The target is bacteriophage Gp15 protein.

Target sequence: MFRLSQQLNDELVFNGKVYPLDLSFDNVLVIFDVLNDDSVDDLEKTYICLNRLTGLALEELLKMFSPESAFETFKSVFESCIKIENRAKEQEYDLLGNPLPEVEPDEDDEEPLYSIEHDAEYIYAAFMQVYKIDLIEVQGELHWKKFNALLSGLPDTTKMSEIMRIRAWKPTKYDSEAEKSRMKKLKKLFALPNKS

Starting binder: SNLTPLQKTAFLIARIGEKHKGEGKMSKELEKELKELKEFVEKYLSKEEIKEAIEIFESNGKEFKDYAYNQVYKLLKEIENQ

A model of the two together, with the target as the first chain:
């Protein structure tokens, strides 16, 4: 849980010793790249990710952790420090207080509206525009949880927010055929790559 | 992909041991994997790196009672003593 009353204590405790963890947003993105690299087996992924998190050499980590304990340790850190909590869907409102259109469930309901990898330039521009944060300059410093809080808090006026609205758009009976055609073209233009 | 030969050896050791853990006997697959490990170590590791690979194995506190892990350990000690 992200709490303003508490410092972000990013530590691994193993066999009575405390190891600081690097949970800067850019390091977490590298960890996701490792996890998604099909050329690396799960055993190697586990130790490489622990190396990224702790800064300890792979040889040291291999001495410290059996394969089973390495996996259990990494899973625990991932779930407590990296995994983002899901939120239940709630009725959404625009800035004028109007309820957003009611939509029927379809196969897109759980599709992400952004990708940090694909939308990197829009996210970079939004952080600079809104927060005066240069994301390149704060690599190694900006905590993953702070990064996600700021990303989720982007106002509707950014290009990133506009793209997310385009991706979320669903036709209604009130939309003209011209508007439907325009929005379908925009959805295609800004579509995220399909993984499958 | 940018793993050193020593790091690759340590991962090969762990992979062989975990794959065959509890089998309690030699198999054709274990025999093949031990031969591949031997060839890799002899070709790519220095005598000092072989000693370090053994140290990594010993430091993890692996039970030498497991047949596969014991076979890996014996192989590394044989190569070290050549």
């Amino acid at each position: 849980m992200f709490r303003l009353s508490q410092q972000l204590n990013d530590e691994l405790v193993f066999n009575g010793k405390v190891y600081p963890l690097d949970l800067s947003f850019d390091n977490v993105l590298v960890i996701f790249d490792v996890l998604n690299d099909d050329s690396v087996d799960d055993l190697e992924k586990t130790y490489i990710c622990l190396n990224r998190l702790t800064g300890l050499a792979l040889e040291e980590l291999l001495k410290m952790f059996s394969p089973e304990s390495a996996f259990e340790t990494f899973k625990s850190v991932f779930e407590s420090c990296i995994k983002i909590e899901n939120r239940a869907k709630e009725q959404e409102y625009d800035l004028l207080g109007n309820p957003l259109p009611e939509v029927e469930p379809d196969e897109d309901d759980e599709e992400p509206l952004y990708s940090i990898e694909h939308d990197a330039e829009y996210i970079y521009a939004a952080f600079m525009q809104v927060y005066k944060i240069d994301l390149i300059e704060v690599q190694g410093e900006l905590h993953w949880k702070k990064f996600n809080a700021l990303l989720s808090g982007l106002p509707d006026t950014t290009k990133m927010s506009e793209i997310m609205r385009i991706r979320a758009w669903k036709p209604t009976k009130y939309d003209s055929e011209a508007e439907k055609s325009r929005m379908k073209k925009l959805k295609k233009l800004f579509a995220l790559p399909n993984k499958s | 992909s940018n793993l050193t030969p020593l790091q690759k050896t340590a991962f090969l050791i762990a992979r062989i041991g975990e794959k065959h853990k509890g089998e309690g006997k030699m198999s054709k697959e274990l025999e093949k994997e031990l031969k591949e490990l031997k060839e890799f170590v002899e070709k790519y590791l220095s005598k000092e790196e072989i000693k370090e690979a053994i140290e990594i194995f010993e430091s993890n506190g692996k039970e030498f009672k497991d047949y596969a892990y014991n076979q890996v350990y014996k192989l590394l000690k044989e190569i070290e003593n050549q």

Every structure and binding effect described here is a computed prediction, with nothing measured.

## Step 1

Q: Does T4Y+E55Y+N60I affect how the binder binds the target?

A: It seems to: predicted binding weakens sharply, and no reliable pose emerges. Binder Asn60 hydrogen-bonds to the backbone of target Leu62, which an isoleucine side chain cannot do. That may matter, but so may the bulky tyrosines at two positions with little previous contact.

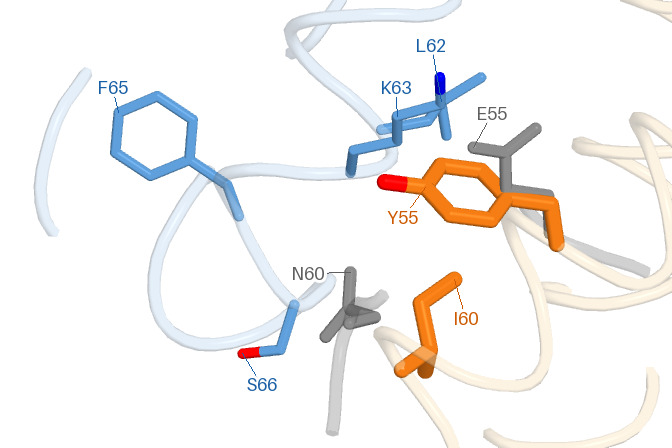
N60I and E55Y, overlaid on the earlier pose near target Leu62, Lys63, Phe65 and Ser66, with old side chains gray, new ones orange and target residues blue. Here and below, any dashes link polar atoms that lie close in one sampled model; the text goes by what most predictions agree on, which may be fewer bonds.

## Step 2

Q: With L6I+I56K, does the binder hold the target any differently?

A: Yes, its modelled hold is far weaker, and its placement is uncertain. Binder Leu6 only grazes the target, but Ile56, on helix 3, rests against target Glu59, Leu62 and Lys63. Lysine there plausibly trades hydrophobic packing for a positive charge beside another.

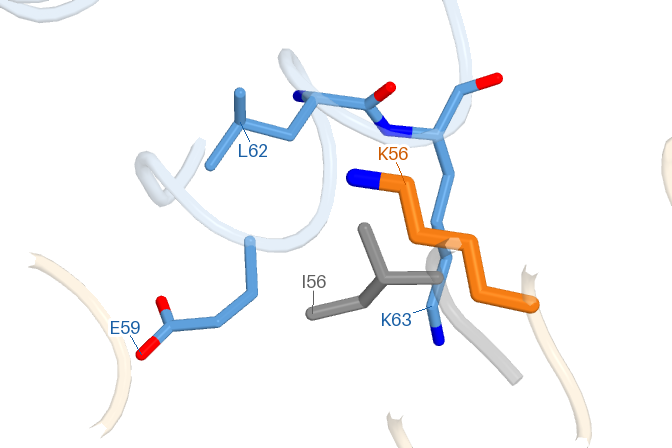
I56K, overlaid on the earlier pose beside target Glu59, Leu62 and Lys63.

## Step 3

Q: Which direction does binding move with R15Y+S59Q?

A: Steeply downward in the prediction, with no dependable pose. Binder Arg15, on helix 1, forms salt bridges with target Asp41 and Glu44, which uncharged tyrosine cannot replace. Glutamine may also crowd the spot where the binder's small Ser59 meets target Lys63.

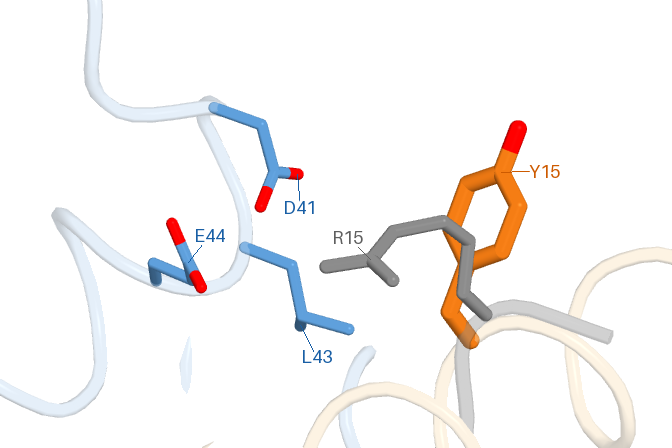
R15Y with target Asp41, Leu43 and Glu44.

## Step 4

Q: Consider R15K+E18D. Does it raise, lower or preserve binding?

A: It is predicted to lower it. Binder Lys15 keeps both salt bridges and adds packing against target Asp41, Leu43 and Glu44. Binder Glu18 leans on target Pro67, which the shorter aspartate hardly reaches, making E18D the likelier cause.

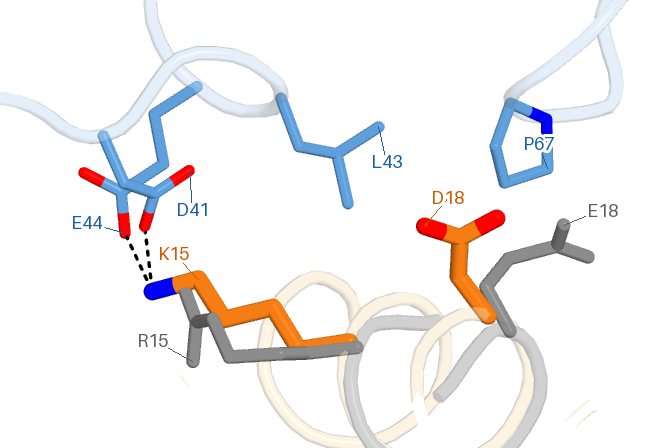
R15K and E18D with target Asp41, Leu43, Glu44 and Pro67.

## Step 5

Q: Quick check on R15K+N60W: gain, loss or wash?

A: A predicted gain, and this becomes the working design. Binder Trp60 retains asparagine's contacts with target Leu62 and Ser66, adds a hydrogen bond to the Phe65 backbone and extends onto Pro67. A broad ring bearing an NH suits this loop's exposed backbone and proline. Binder Lys15 packs against target Asp41 and Glu44, forming a salt bridge only with the latter.

Target Lys63 also gains a salt bridge from binder Glu52 and a backbone hydrogen bond from binder Ser59, while binder Ile56 leaves target Glu59. Tryptophan looks like the main contributor, but neither replacement is tested alone.

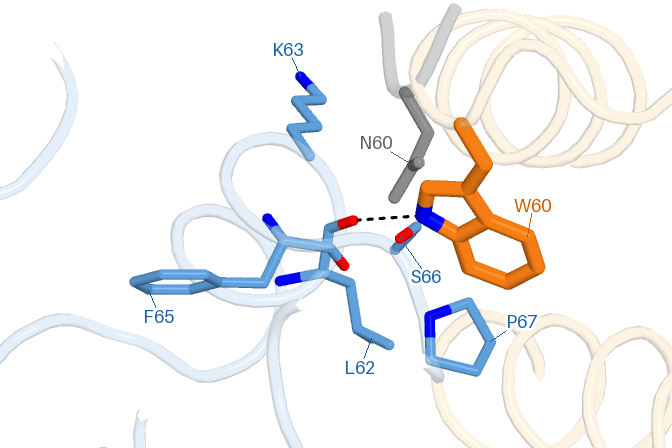
N60W with target Leu62, Lys63, Phe65, Ser66 and Pro67.

## Step 6

Q: Is Q7Y+L12F+K15R enhancing, neutral or detrimental for affinity?

A: Detrimental, as computed. Tyrosine at binder position 7 adds packing on target Leu62 but loses glutamine's hydrogen bond to target Glu59. Binder Arg15 pairs with target Asp41 instead of Glu44, and binder Glu52 sits near the like-charged target Glu59. Any of these could contribute. Position 12 makes no lasting contact either way.

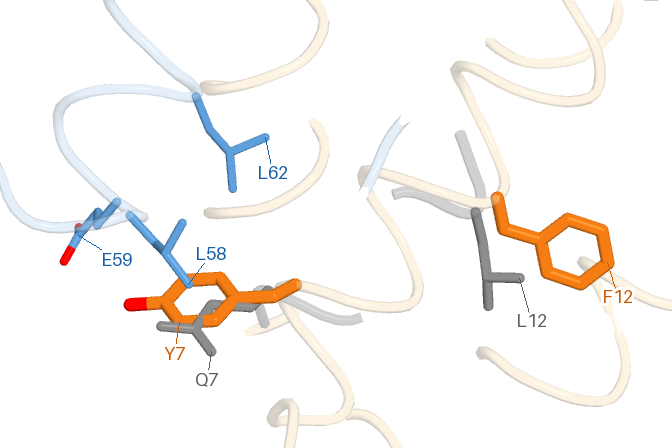
Q7Y and L12F with target Leu58, Glu59 and Leu62.

## Step 7

Q: Does L6G+K15G+S59T change binding?

A: It appears to: predicted binding drops heavily, leaving no trustworthy pose. Removing binder Lys15 forfeits the salt bridge to target Glu44, and two glycines may loosen helix 1. Threonine's extra methyl could also disturb the hydrogen bond from binder position 59 to the backbone of target Lys63.

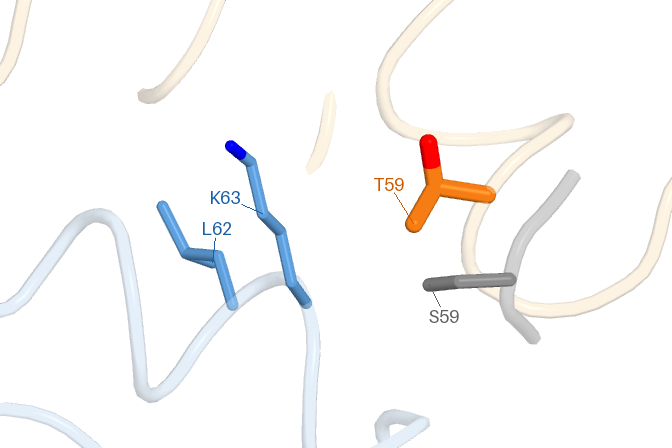
S59T with target Leu62 and Lys63.

## Step 8

Q: If we swap in Q7F+K77Y, does the binder's grip change?

A: Yes, it is expected to loosen greatly. Binder Phe7 packs against target Tyr47, Leu58 and Leu62 but abandons Glu59, and binder Phe11 loses target Leu62. The new ring apparently sacrifices a hydrogen bond while competing with its neighbour. Position 77, on helix 4, stays clear of the target.

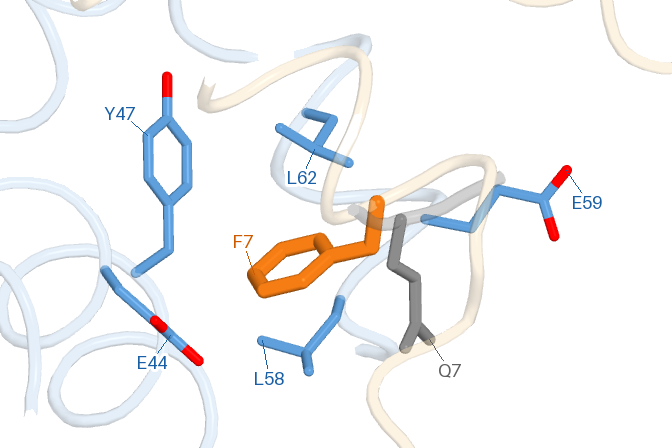
Q7F with target Glu44, Tyr47, Leu58, Glu59 and Leu62.

## Step 9

Q: Which way does A10K+A14Y+E18G move binding?

A: Far downward in the model, which finds no convincing pose. Binder Ala10 lies against target Leu62, and binder Ala14 and Glu18 against target Pro67. Large side chains probably do not fit where the alanines sit, and glycine removes the side chain that position 18 packs with.

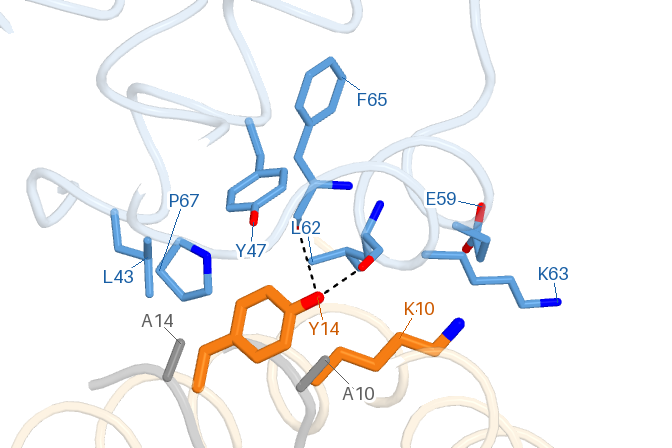
A14Y and A10K with target residues including Leu43, Tyr47, Leu62 and Pro67.

## Step 10

Q: Does Q7H+K15H+W60L raise, lower or preserve binding?

A: It lowers predicted binding substantially. Binder His7 keeps glutamine's contacts, so suspicion falls elsewhere. Binder His15 loses the salt bridge to target Glu44, and Leu60 merely brushes the target, without tryptophan's hydrogen bonds. Binder Glu52 and Ser59 also lose their bonds to target Lys63, with Glu52 now near target Glu59.

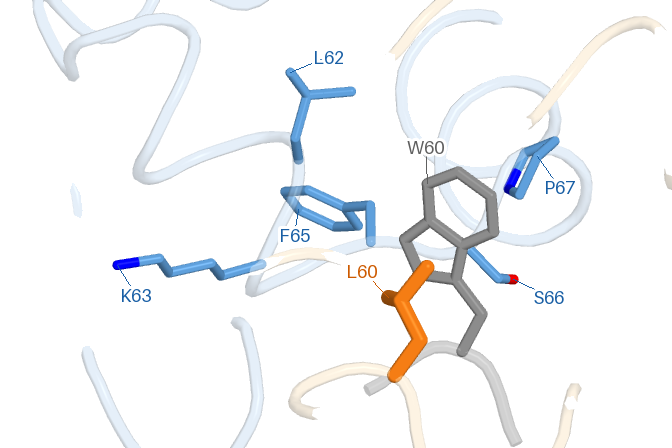
W60L with target Leu62, Lys63, Phe65, Ser66 and Pro67.

## Step 11

Q: Is E33D+Y73Q a gain, a loss or a wash?

A: A computed loss. Neither binder position, on helices 2 and 4 respectively, holds a contact with the target before or after, so the contacts do not explain it.

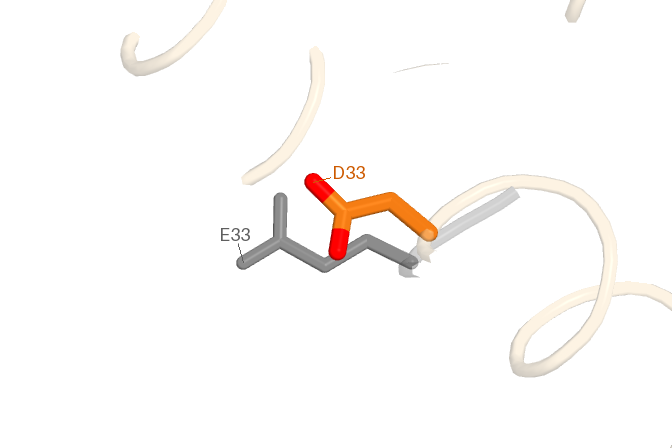
E33D, with no target residue close enough to draw.

## Step 12

Q: Classify the effect of T4S+Q7F+F40L on affinity: enhancing, neutral or detrimental?

A: Strongly detrimental, by prediction. Binder Phe7 touches target Leu58 and Leu62 but again loses Glu59. Binder position 4 still only skims the target, and position 40 stays out of contact. Every variant with phenylalanine or tyrosine at position 7 fares worse, suggesting that extra packing cannot replace the hydrogen bond.

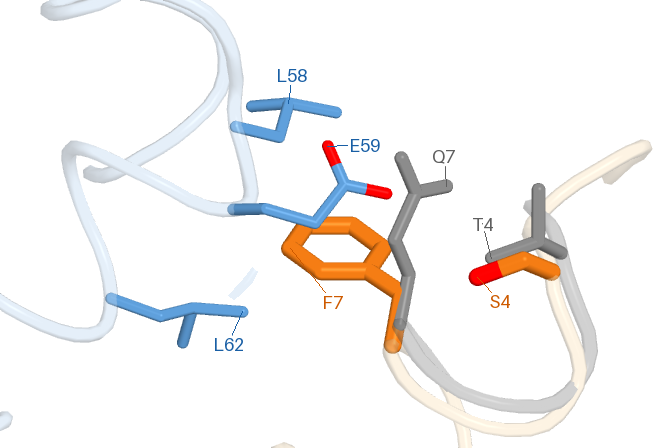
Q7F and T4S with target Leu58, Glu59 and Leu62.

## Step 13

Q: Does A14G+F57L+Q71E affect binding?

A: It seems to: predicted binding improves, and all three replacements enter the working design. Binder Ala14 packs on target Pro67, whereas glycine only brushes Leu43 and Pro67. Positions 57 and 71 make no sustained target contact before or after. Losing a methyl might let helix 1 settle differently, but the contacts give no clear explanation.

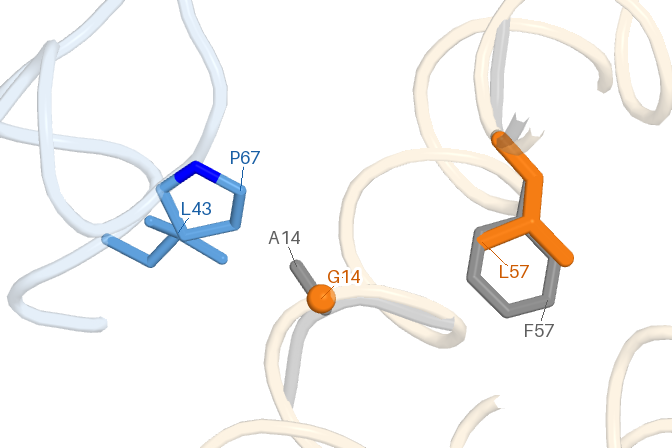
A14G and F57L with target Leu43 and Pro67.

## Step 14

Q: With G24S+E80A, does the binder hold on any differently?

A: Not really; its modelled hold is about the same, and the working design is unchanged. Binder position 24, in a loop, and position 80, on helix 4, both remain off the interface.

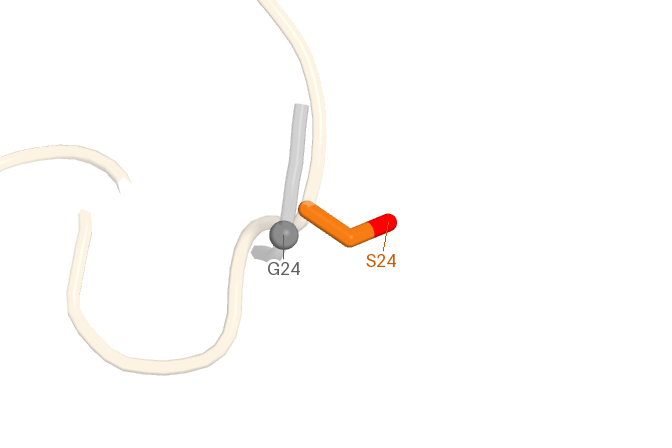
G24S, with no target residue near enough to show.

## Step 15

Q: Where does binding go with F11Y+G14S+E18D?

A: Sharply down in the prediction, with no credible pose. Binder Phe11 nestles among target Leu43, Glu44, Tyr47 and Leu62, a largely hydrophobic site that may not accommodate a hydroxyl. Serine adds bulk at binder position 14, and Asp18 may again fall short of target Pro67. Their effects cannot be separated.

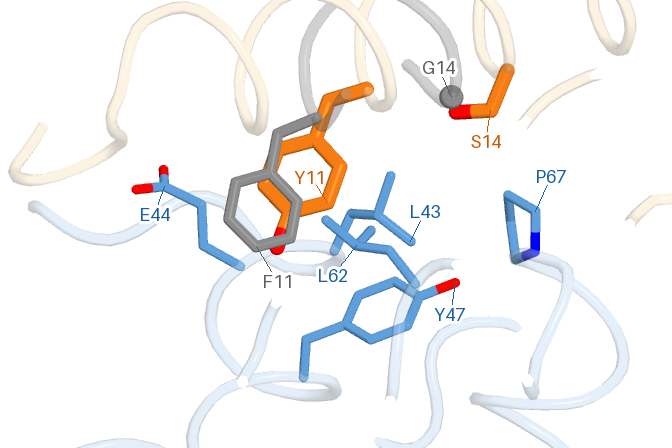
F11Y and G14S with target Leu43, Glu44, Tyr47, Leu62 and Pro67.

## What the target wants

The best design comes from step 13 and carries A14G+R15K+F57L+N60W+Q71E. It has a confidently modelled interface and is predicted to bind better than the starting binder.

Final binder: SNLTPLQKTAFLIGKIGEKHKGEGKMSKELEKELKELKEFVEKYLSKEEIKEAIEILESWGKEFKDYAYNEVYKLLKEIENQ

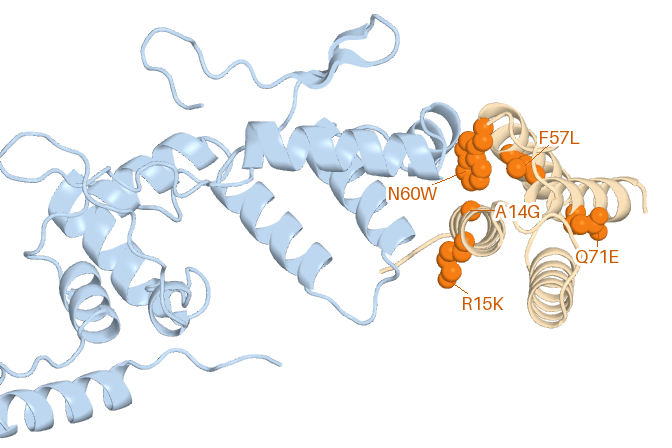
The final complex, with the target pale blue, the binder pale orange and side chains that differ from the start as orange spheres.

On binder helix 1, the predictions favor a hydrogen-bonding side chain such as Gln7 for target Glu59, Phe11 for the patch around target Tyr47 and Leu62, and small residues at 10 and 14. They also favor a positive residue at 15, facing target Asp41 and Glu44, although the final Lys15 only packs on Asp41. Binder Glu18 supplies the length to reach target Pro67.

On helix 3, they favor hydrophobic Ile56 against target Leu62 and Lys63, Ser59 bonding to the Lys63 backbone, and Trp60 combining backbone hydrogen bonds with packing on target Ser66 and Pro67. From the binder's loops, Lys21 and Lys62 form salt bridges with target Glu68, though neither position is varied.

Because replacements always come in groups, each preference is an inference. The predictions argue against phenylalanine or tyrosine at binder position 7, bulk at 10, 14 or 59, tyrosine at 11, losing the charge at 15, shortening 18, lysine at 56, and aliphatic side chains at 60.